# Substitutions in a minibinder against an endonuclease/exonuclease/phosphatase family protein

The starting design was a 91-residue minibinder that paired one of its strands with a strand of its target, an endonuclease/exonuclease/phosphatase family protein from Micromonosporaceae. All structures were computer models, and effects on binding were predicted from them rather than measured.

Target sequence: MEGAAGGSHLDDVPGRTGRTGLLDVEPALATLSARIRIGSWNVREGIPHPASSPDSRPQALREIVRLVHEHAIDVLALQEVDFTAEGESEILLALLAQTELQYAATLPLSESSFESGGRAGVAVVSRHPVGAIDSFYLRNPRLSVGAGQDRLTLHDKGAVTCTIDFGLDRLSVVSFHSFPFHRFGHSAQEPGFKSIWDGIGRTLSRLDGRRLVLCGDFNTEDRGVILNSLSFPMTTTFSGRPTHNGKGFDDVLYSPDFAPVNRAQLIPNFSDHSLCLAELALCR

Starting design: MEVEIESTPKEGESKSIEVTVDPDGDGEKKPVKVVYKYVKDEIDGKEKKKLIVYYQIGGVTFVQAFELEDEDLEILDDNTVKIKFKFKLIF

Predicted complex (target, then binder):
């Protein structure tokens, strides 16, 4: 057999001998600057809980802007964003006009709970440029309960995904909003709903599981329904912590590429959901 | 794809133009309505003039905010500007 092919390249490595004065300090500084403050927030269409009138939205808008500034938030993954029939949003307008968050990707999902002709949906709002925007709806099992004026029907739910460029780094962010099965007398873990979660997992698994942050209102305390559906590992930030009416429905999930820095925060506000804020650093 | 907006909006007024894009790069062009809004706001004691632009491609709405520079606009009164502004669509 030919040992000549094993003809090892002698290590005529150019970098070894010719670069005496240029130590590689800059990668360490770039690593230190690769931190991102990301929030997940169901904002109840910008209507303070327990109010039901859009007349109260200006108060919520001021608080949204204040919290972005106070906490130096780089990215917000929002659920229950207010959309008009024309696709405008007072929440997004306030953020884009009054903060450093200058990019958004959106998906209107279902009819508004508060405004005839409006819609509620999801968004990612970012200080840094977004790209590769995609979206999907969950398969709706069309549940309903009650009768007449009290009839409740299952609204469409889904996600918007995008990439975010900051400096030399790129990450993927998802804003996800799931079905409230419990309001229809069901549990998210029921075998009859497994195919819905598996479908979500297959769709999200097309995002190769690297540099991924999955934010959402999962409408269940059981993170297993999504974690077990993914083809890659993710870590929870807020599992076991109440975010909505004593239940831990909201979370920021992140891939192994990230390490949490500083204590993650649950921030009370006008909504019936806490703002779930994490600071993540890319691990190199 | 570049889009040019030449307009005289009032603050908060929603206006639109229609452009044609090839979102898949396959030569099949589709109309896209680009909605824009001129806004002013104060951040840290400084007035910012922005153009908020939104458009929908493939069922997904893209939103971009651009800070307007002195060269992009002519102030006509407290509420009205004349703008000439170019940007690239993201999709």
């Amino acid at each position: 057999m030919e040992g000549a092919a094993g003809g090892s390249h002698l290590d005529d490595v150019p970098g070894r001998t010719g670069r005496t004065g240029l130590l590689d300090v800059e990668p360490a500084l770039a690593t230190l600057s690769a931190r991102i403050r990301i929030g997940s927030w169901n904002v109840r269409e910008g209507i303070p809980h327990p109010a039901s009138s859009p007349d109260s939205r200006p108060q919520a808008l001021r608080e949204i802007v204040r919290l972005v500034h106070e906490h130096a938030i780089d990215v917000l993954a929002l659920q229950e964003v207010d959309f008009t029939a024309e696709g405008e949003s007072e929440i997004l307008l306030a953020l884009l006009a009054q903060t450093e968050l200058q990019y958004a990707a959106t998906l209107p999902l279902s009819e508004s709970s508060f405004e005839s002709g409006g819609r509620a949906g999801v968004a990612v709002v970012s200080r840094h440029p977004v790209g590769a925007i995609d979206s999907f709806y969950l398969r709706n099992p069309r549940l309903s309960v009650g009768a007449g004026q009290d009839r409740l029907t299952l609204h469409d739910k889904g996600a918007v995904t995008c990439t975010i460029d900051f400096g030399l780094d790129r990450l993927s962010v998802v804003s996800f909003h799931s079905f409230p099965f419990h309001r229809f007398g069901h549990s998210a873990q029921e075998p009859g709903f497994k195919s819905i979660w598996d479908g979500i997992g297959r769709t999200l698994s097309r995002l190769d599981g690297r540099r991924l942050v999955l934010c959402g209102d999962f409408n269940t305390e059981d993170r297993g329904v999504i974690l077990n559906s993914l083809s890659f590992p993710m870590t929870t930030t807020f599992s076991g912590r109440p975010t909505h009416n004593g239940k831990g429905f909201d979370d920021v999930l992140y891939s192994p590429d990230f390490a949490p820095v500083n204590r993650a925060q649950l921030i009370p506000n006008f909504s019936d959901h806490s703002l779930c804020l994490a600071e993540l650093a890319l691990c190199r | 794809m570049e889009v040019e907006i030449e307009s005289t909006p009032k603050e908060g007024e929603s206006k639109s133009i229609e452009v044609t894009v090839d979102p898949d790069g396959d030569g099949e062009k589709k109309p896209v309505k680009v909605v824009y809004k001129y806004v002013k706001d104060e951040i840290d004691g400084k007035e910012k003039k922005k153009l908020i632009v939104y458009y929908q491609i493939g069922g997904v709405t893209f939103v971009q905010a651009f800070e307007l520079e002195d060269e992009d606009l002519e102030i006509l009164d407290d509420n009205t500007v004349k703008i000439k502004f170019k940007f690239k669509l993201i999709f």

On the binder's fifth strand, V63 and A65 made backbone hydrogen bonds with target A104 and Q102, while V60 and F62 rested against target I133. The third and fourth strands lay over the target helix carrying L93, L96 and A97 and reached E88 in a nearby loop. Each round was compared with the baseline, the best design up to that point.

## K to S at position 50, Y to Q at position 54, T to I at position 61

On the fourth strand, K50 hydrogen-bonded to the backbone of target L96 and T99, and Y54 to target E88. On the fifth, T61 only grazed the target. Substituting all three was predicted to be harmless but no improvement, so the baseline stayed.

S50 had no lasting contact, Q54 bonded to the backbone of target G87, and I61 paired its backbone with target T106. These gains may have offset the loss at position 50.

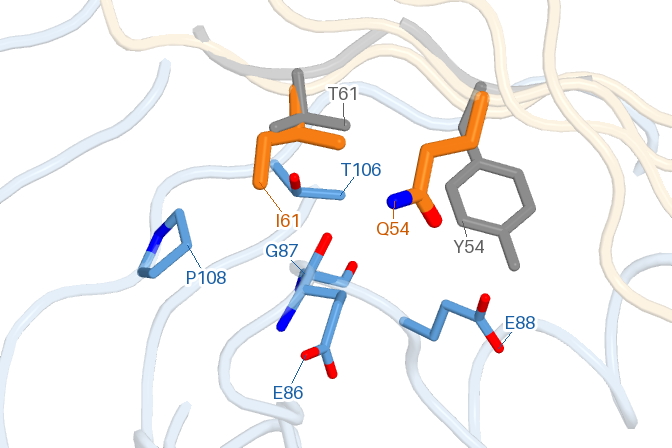
T to I at position 61 and Y to Q at position 54 near target G87, E88 and T106, with old side chains gray, new ones orange and target residues blue. Here and below, any dashes link polar atoms that lie close in one sampled model; a bond that most other predictions lack is treated as absent in the text.

## I to K at position 52, V to Q at position 60

Binder I52 sat against target L93 and L96, and V60 against target I133. Their polar replacements were predicted to be very harmful, and the variant could not be placed reliably. Burying a charge among leucines is a plausible cause, although neither substitution was tested alone.

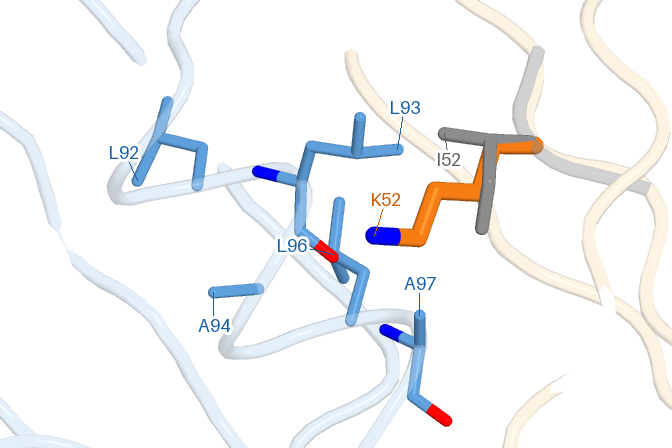
I to K at position 52, overlaid on the earlier pose near target L93 and L96.

## F to W at position 62

The ring of binder F62 touched I133 in a target loop. Enlarging it to tryptophan was predicted to be very helpful, and this variant became the baseline. W62 kept that contact and also reached target G131. Glycine has no side chain, so the broader ring probably covered surface that phenylalanine had left open.

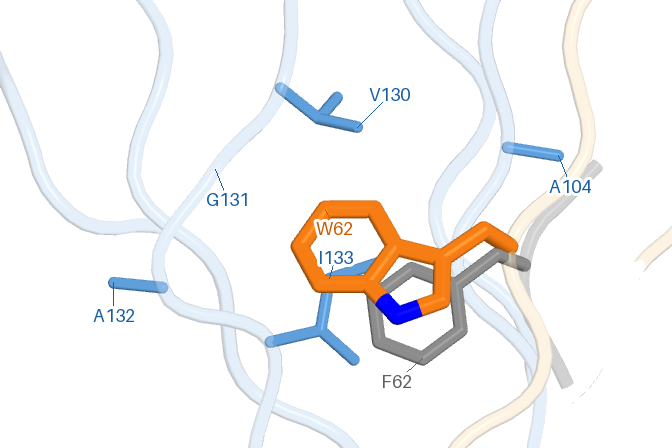
F to W at position 62, beside target G131 and I133.

## I to P at position 43, A to V at position 65

Binder I43, on the third strand, touched target Q98, while A65 fitted against target L96 and Q102. The pair of substitutions was predicted to be strongly harmful, leaving no dependable binding pose. Proline lacks the backbone NH used in strand pairing, and valine may have crowded the alanine site.

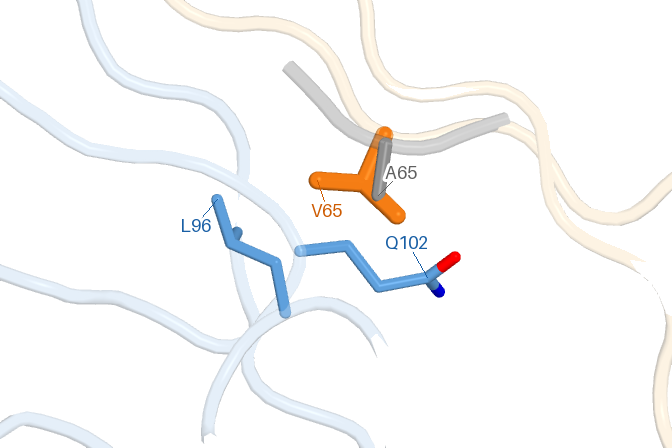
A to V at position 65, overlaid on the earlier pose near target L96 and Q102.

## K to M at position 50

Binder K50 lay against target A97 and bonded to the backbone of L96 and T99. Methionine was predicted to be very harmful, and no convincing complex emerged. It has similar reach but cannot donate hydrogen bonds, suggesting that this helix end prefers a polar partner. The tolerated serine of round 1 was small and polar, though it came with other substitutions.

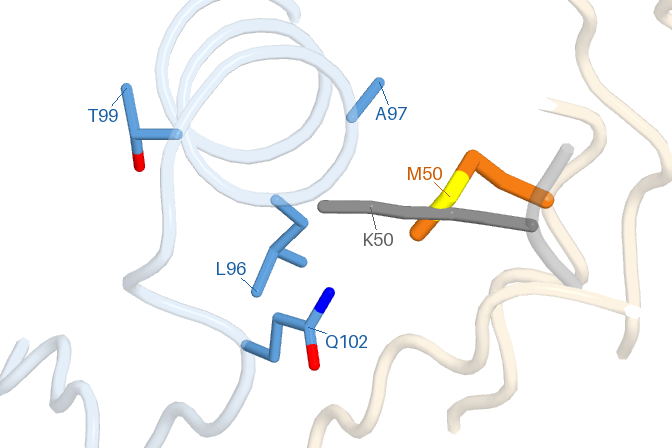
K to M at position 50, near target L96, A97 and T99.

## S to V at position 16, V to Y at position 63, A to V at position 65

Binder S16, on the second strand, had no regular partner, whereas V63 and A65 paired with target A104 and Q102. Together the substitutions were predicted to be highly harmful.

V16 remained uninvolved, and V65 kept alanine's contacts. Y63 touched target L92, L96, A104 and T106 but lost its backbone bond, and binder W62 lost target G131. The bulky tyrosine may have pried the strands apart.

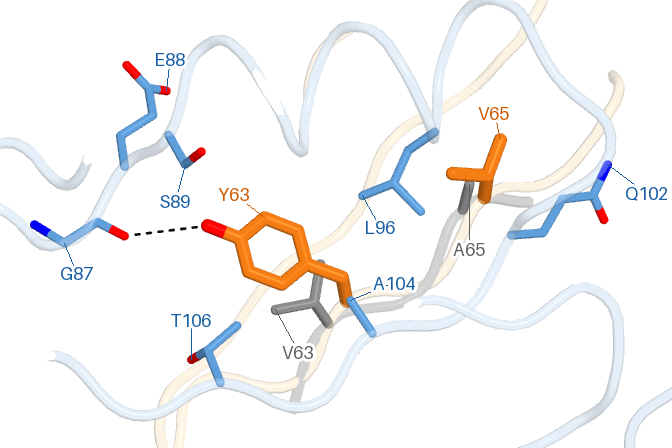
V to Y at position 63 and A to V at position 65, with target L96, Q102 and A104.

## K to F at position 50, T to H at position 61

Binder K50 held the end of the target helix, while T61 brushed target A104 to T106 and I133. Introducing the two rings was predicted to be very harmful, with no trustworthy pose. Losing lysine's hydrogen bonds to a hydrophobic residue could explain this, but histidine's share was unresolved.

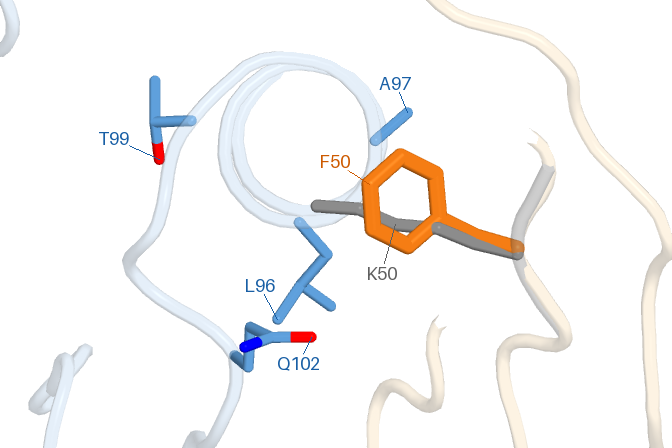
K to F at position 50, overlaid on the earlier pose near target L96 and T99.

## S to H at position 14, V to F at position 39, V to W at position 60

S14, in a binder loop, hydrogen-bonded to target E88, and binder V39 and V60 touched target A97 and I133, respectively. Enlarging all three was predicted to be severely harmful. The binder's placement became uncertain, perhaps through crowding at any of these sites.

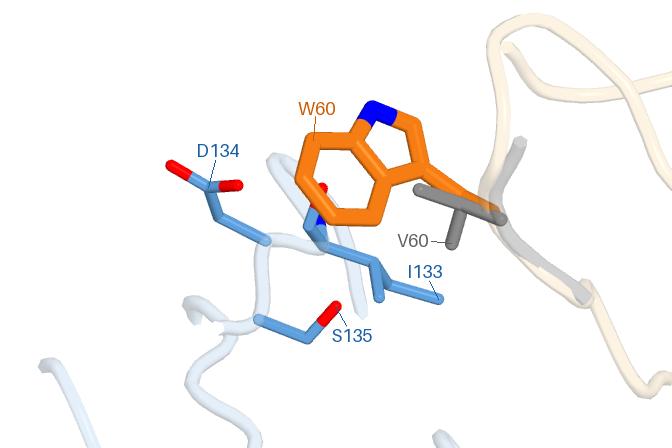
V to W at position 60, overlaid on the earlier pose near target I133, D134 and S135.

## S to D at position 14, K to Y at position 37

Both binder residues engaged target E88, S14 by a hydrogen bond and K37 by a salt bridge from the third strand. Replacing them was predicted to be very harmful, and no reliable arrangement was found. Removing a positive charge while adding a negative one probably disfavored the approach to E88.

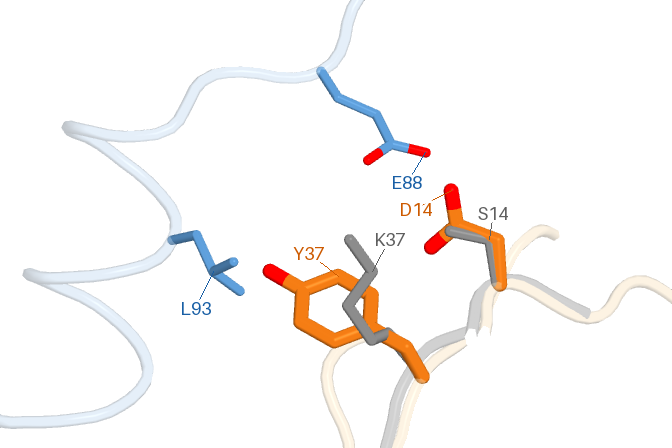
K to Y at position 37 and S to D at position 14, overlaid on the earlier pose near target E88 and L93.

## W to N at position 62

Binder W62 covered target G131 and I133. Asparagine in its place was predicted to be harmful. N62 retained only I133, and binder I43 lost target Q98. A small polar side chain presumably suited this nonpolar patch less well.

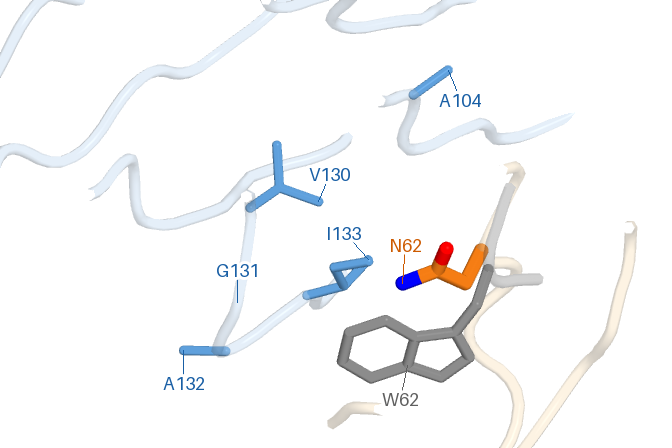
W to N at position 62, beside target G131 and I133.

## K to F at position 50

Here phenylalanine alone replaced binder K50, the partner of the target backbone at L96 and T99. It was predicted to be very harmful and gave no credible pose. The damage therefore did not require the histidine of round 7, and likely reflected a large nonpolar group facing backbone carbonyls.

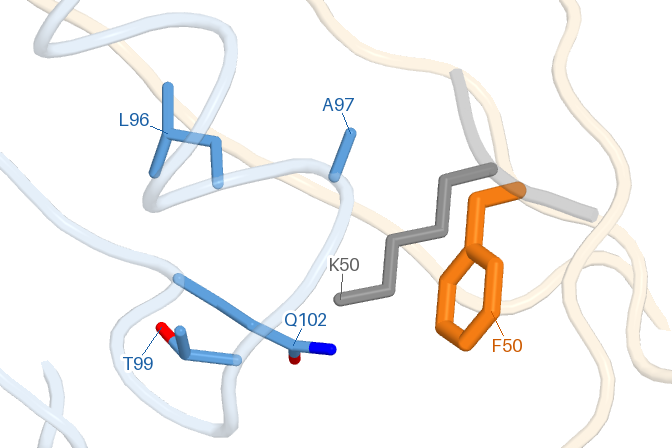
K to F at position 50, near target L96, A97 and T99.

## Q to K at position 64, A to V at position 65

On the fifth strand, Q64 leaned on target Y103, and A65 on target L96 and Q102. This combination was predicted to be strongly harmful, and the complex could not be modelled with confidence. Valine at position 65 had now featured in three poor variants, making it suspect, though it was never isolated.

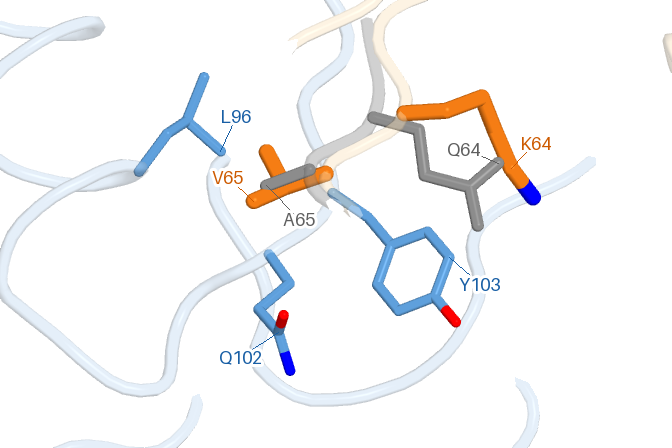
A to V at position 65 and Q to K at position 64, overlaid on the earlier pose near target L96, Q102 and Y103.

## K to R at position 50

Arginine replaced the binder lysine that bonded to target L96 and T99. The exchange was predicted to be harmless, and the baseline was unchanged. R50 kept both backbone bonds, added one to target A97 and touched Q102. Either positively charged donor apparently satisfied the helix end.

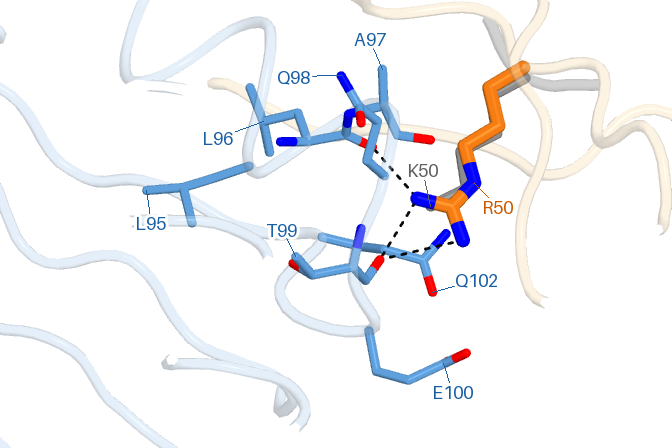
K to R at position 50, with target L96, A97, T99 and Q102.

## Q to T at position 64

Binder Q64 lay against target Y103. Threonine was predicted to be harmless, without enough benefit to be retained. T64 still touched Y103, and binder V60 gained target D134, suggesting that glutamine's long side chain was dispensable.

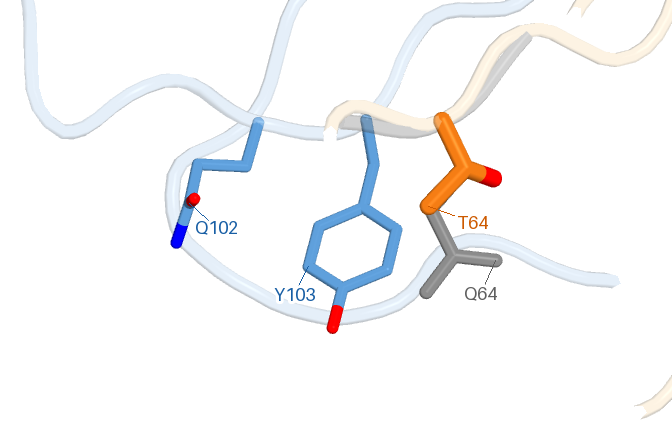
Q to T at position 64, beside target Q102 and Y103.

## V to I at position 63, Q to I at position 64

Binder V63 paired with target A104, next to the contact of Q64 with target Y103. Isoleucine at both positions was predicted to be helpful, and both joined W62 in the new baseline.

The contacts persisted, and binder A65 gained a further hydrogen bond to target Q102. Isoleucine is hydrophobic and favors strands, so the pair may have steadied the binder's pairing edge.

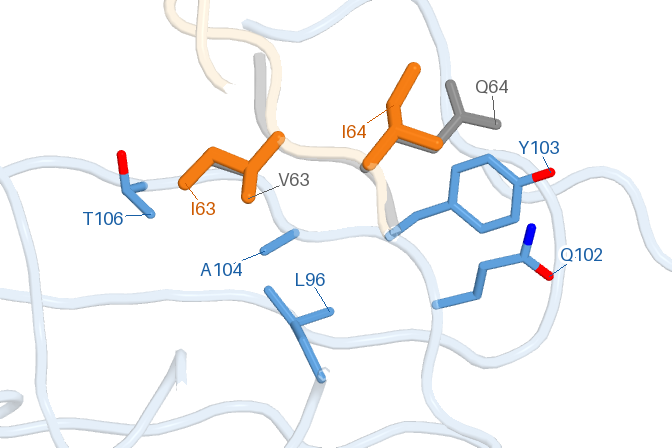
V to I at position 63 and Q to I at position 64, with target L96, Y103 and A104.

## D to V at position 41, Y to Q at position 54, W to I at position 62

Binder D41, on the third strand, touched target Q98. Y54 had no persistent partner in this baseline, and W62 covered target G131 and I133. The three substitutions were predicted to be helpful and were carried forward.

V41 met target A97, Q54 bonded to the backbone of target G87, and I62 kept only target I133. Binder I52 gained target L93 and T61 paired with target T106, although K37 lost its salt bridge. The longer strand pairing, also seen alongside Q54 in round 1, may have outweighed the losses, but no single substitution could be credited.

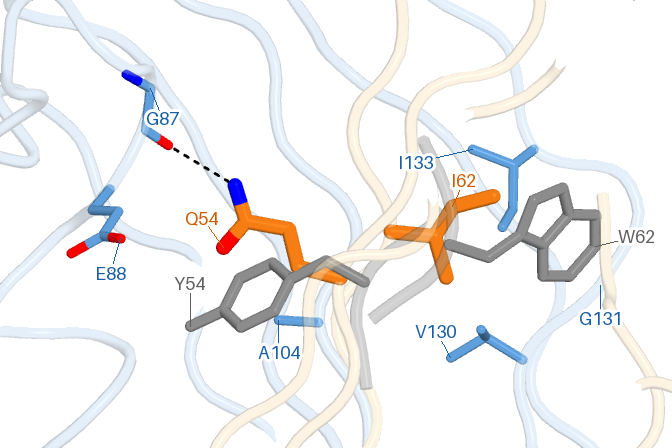
W to I at position 62 and Y to Q at position 54, with target G87, E88, G131 and I133.

## V to E at position 41, V to A at position 60

Binder V41 rested on target A97, and V60 on target I133. Changing both was predicted to be harmless, and the baseline stood.

E41 touched target A97 and Q98, while A60 only skimmed the surface. Binder I57 reached target I133 and K37 regained its salt bridge, but I52 lost target L93, among other shifts. These effects may have roughly cancelled.

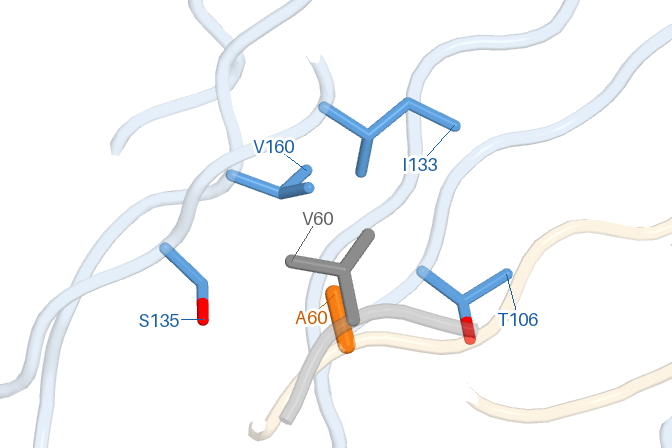
V to A at position 60, with the old binder overlaid on the new pose near target T106, I133 and S135.

## The final design and what the predictions favored

The best design came from round 16 and was predicted to be far better than the start. It carried D to V at position 41, Y to Q at position 54, F to I at position 62, V to I at position 63 and Q to I at position 64.

Final design: MEVEIESTPKEGESKSIEVTVDPDGDGEKKPVKVVYKYVKVEIDGKEKKKLIVQYQIGGVTIIIAFELEDEDLEILDDNTVKIKFKFKLIF

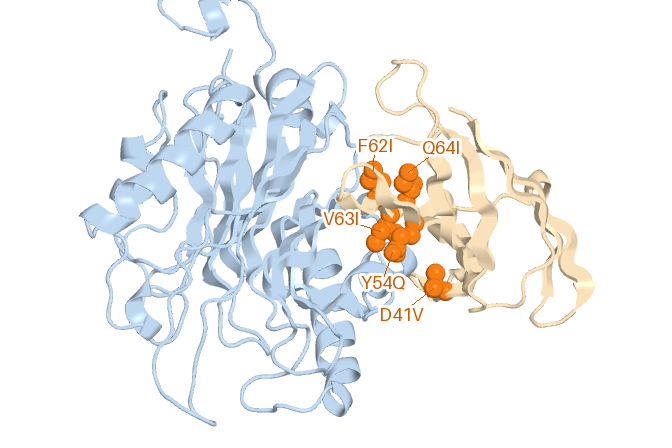
The final complex, with the target pale blue, the binder pale orange and side chains that differ from the start as orange spheres.

The predictions favored a binder strand whose positions 61, 63 and 65 paired with the backbone of target T106, A104 and Q102. Hydrophobic side chains surrounded this pairing: isoleucine at 52 and 63 against the target's helical leucines, isoleucine at 64 on target Y103, and a small alanine at 65. Position 62 did best covering target I133 with tryptophan or, alongside V41 and Q54, isoleucine. At the margins, the models favored lysine or arginine at 50 for the helix end, and the best design used glutamine at 54 to reach target G87.

The predictions argued against large nonpolar residues at 50 and asparagine at 62. Less certainly, because these came only in combinations, they disfavored lysine at 52, proline at 43, valine at 65, bulky aromatics at 60 or 63, and a more negative surface facing target E88.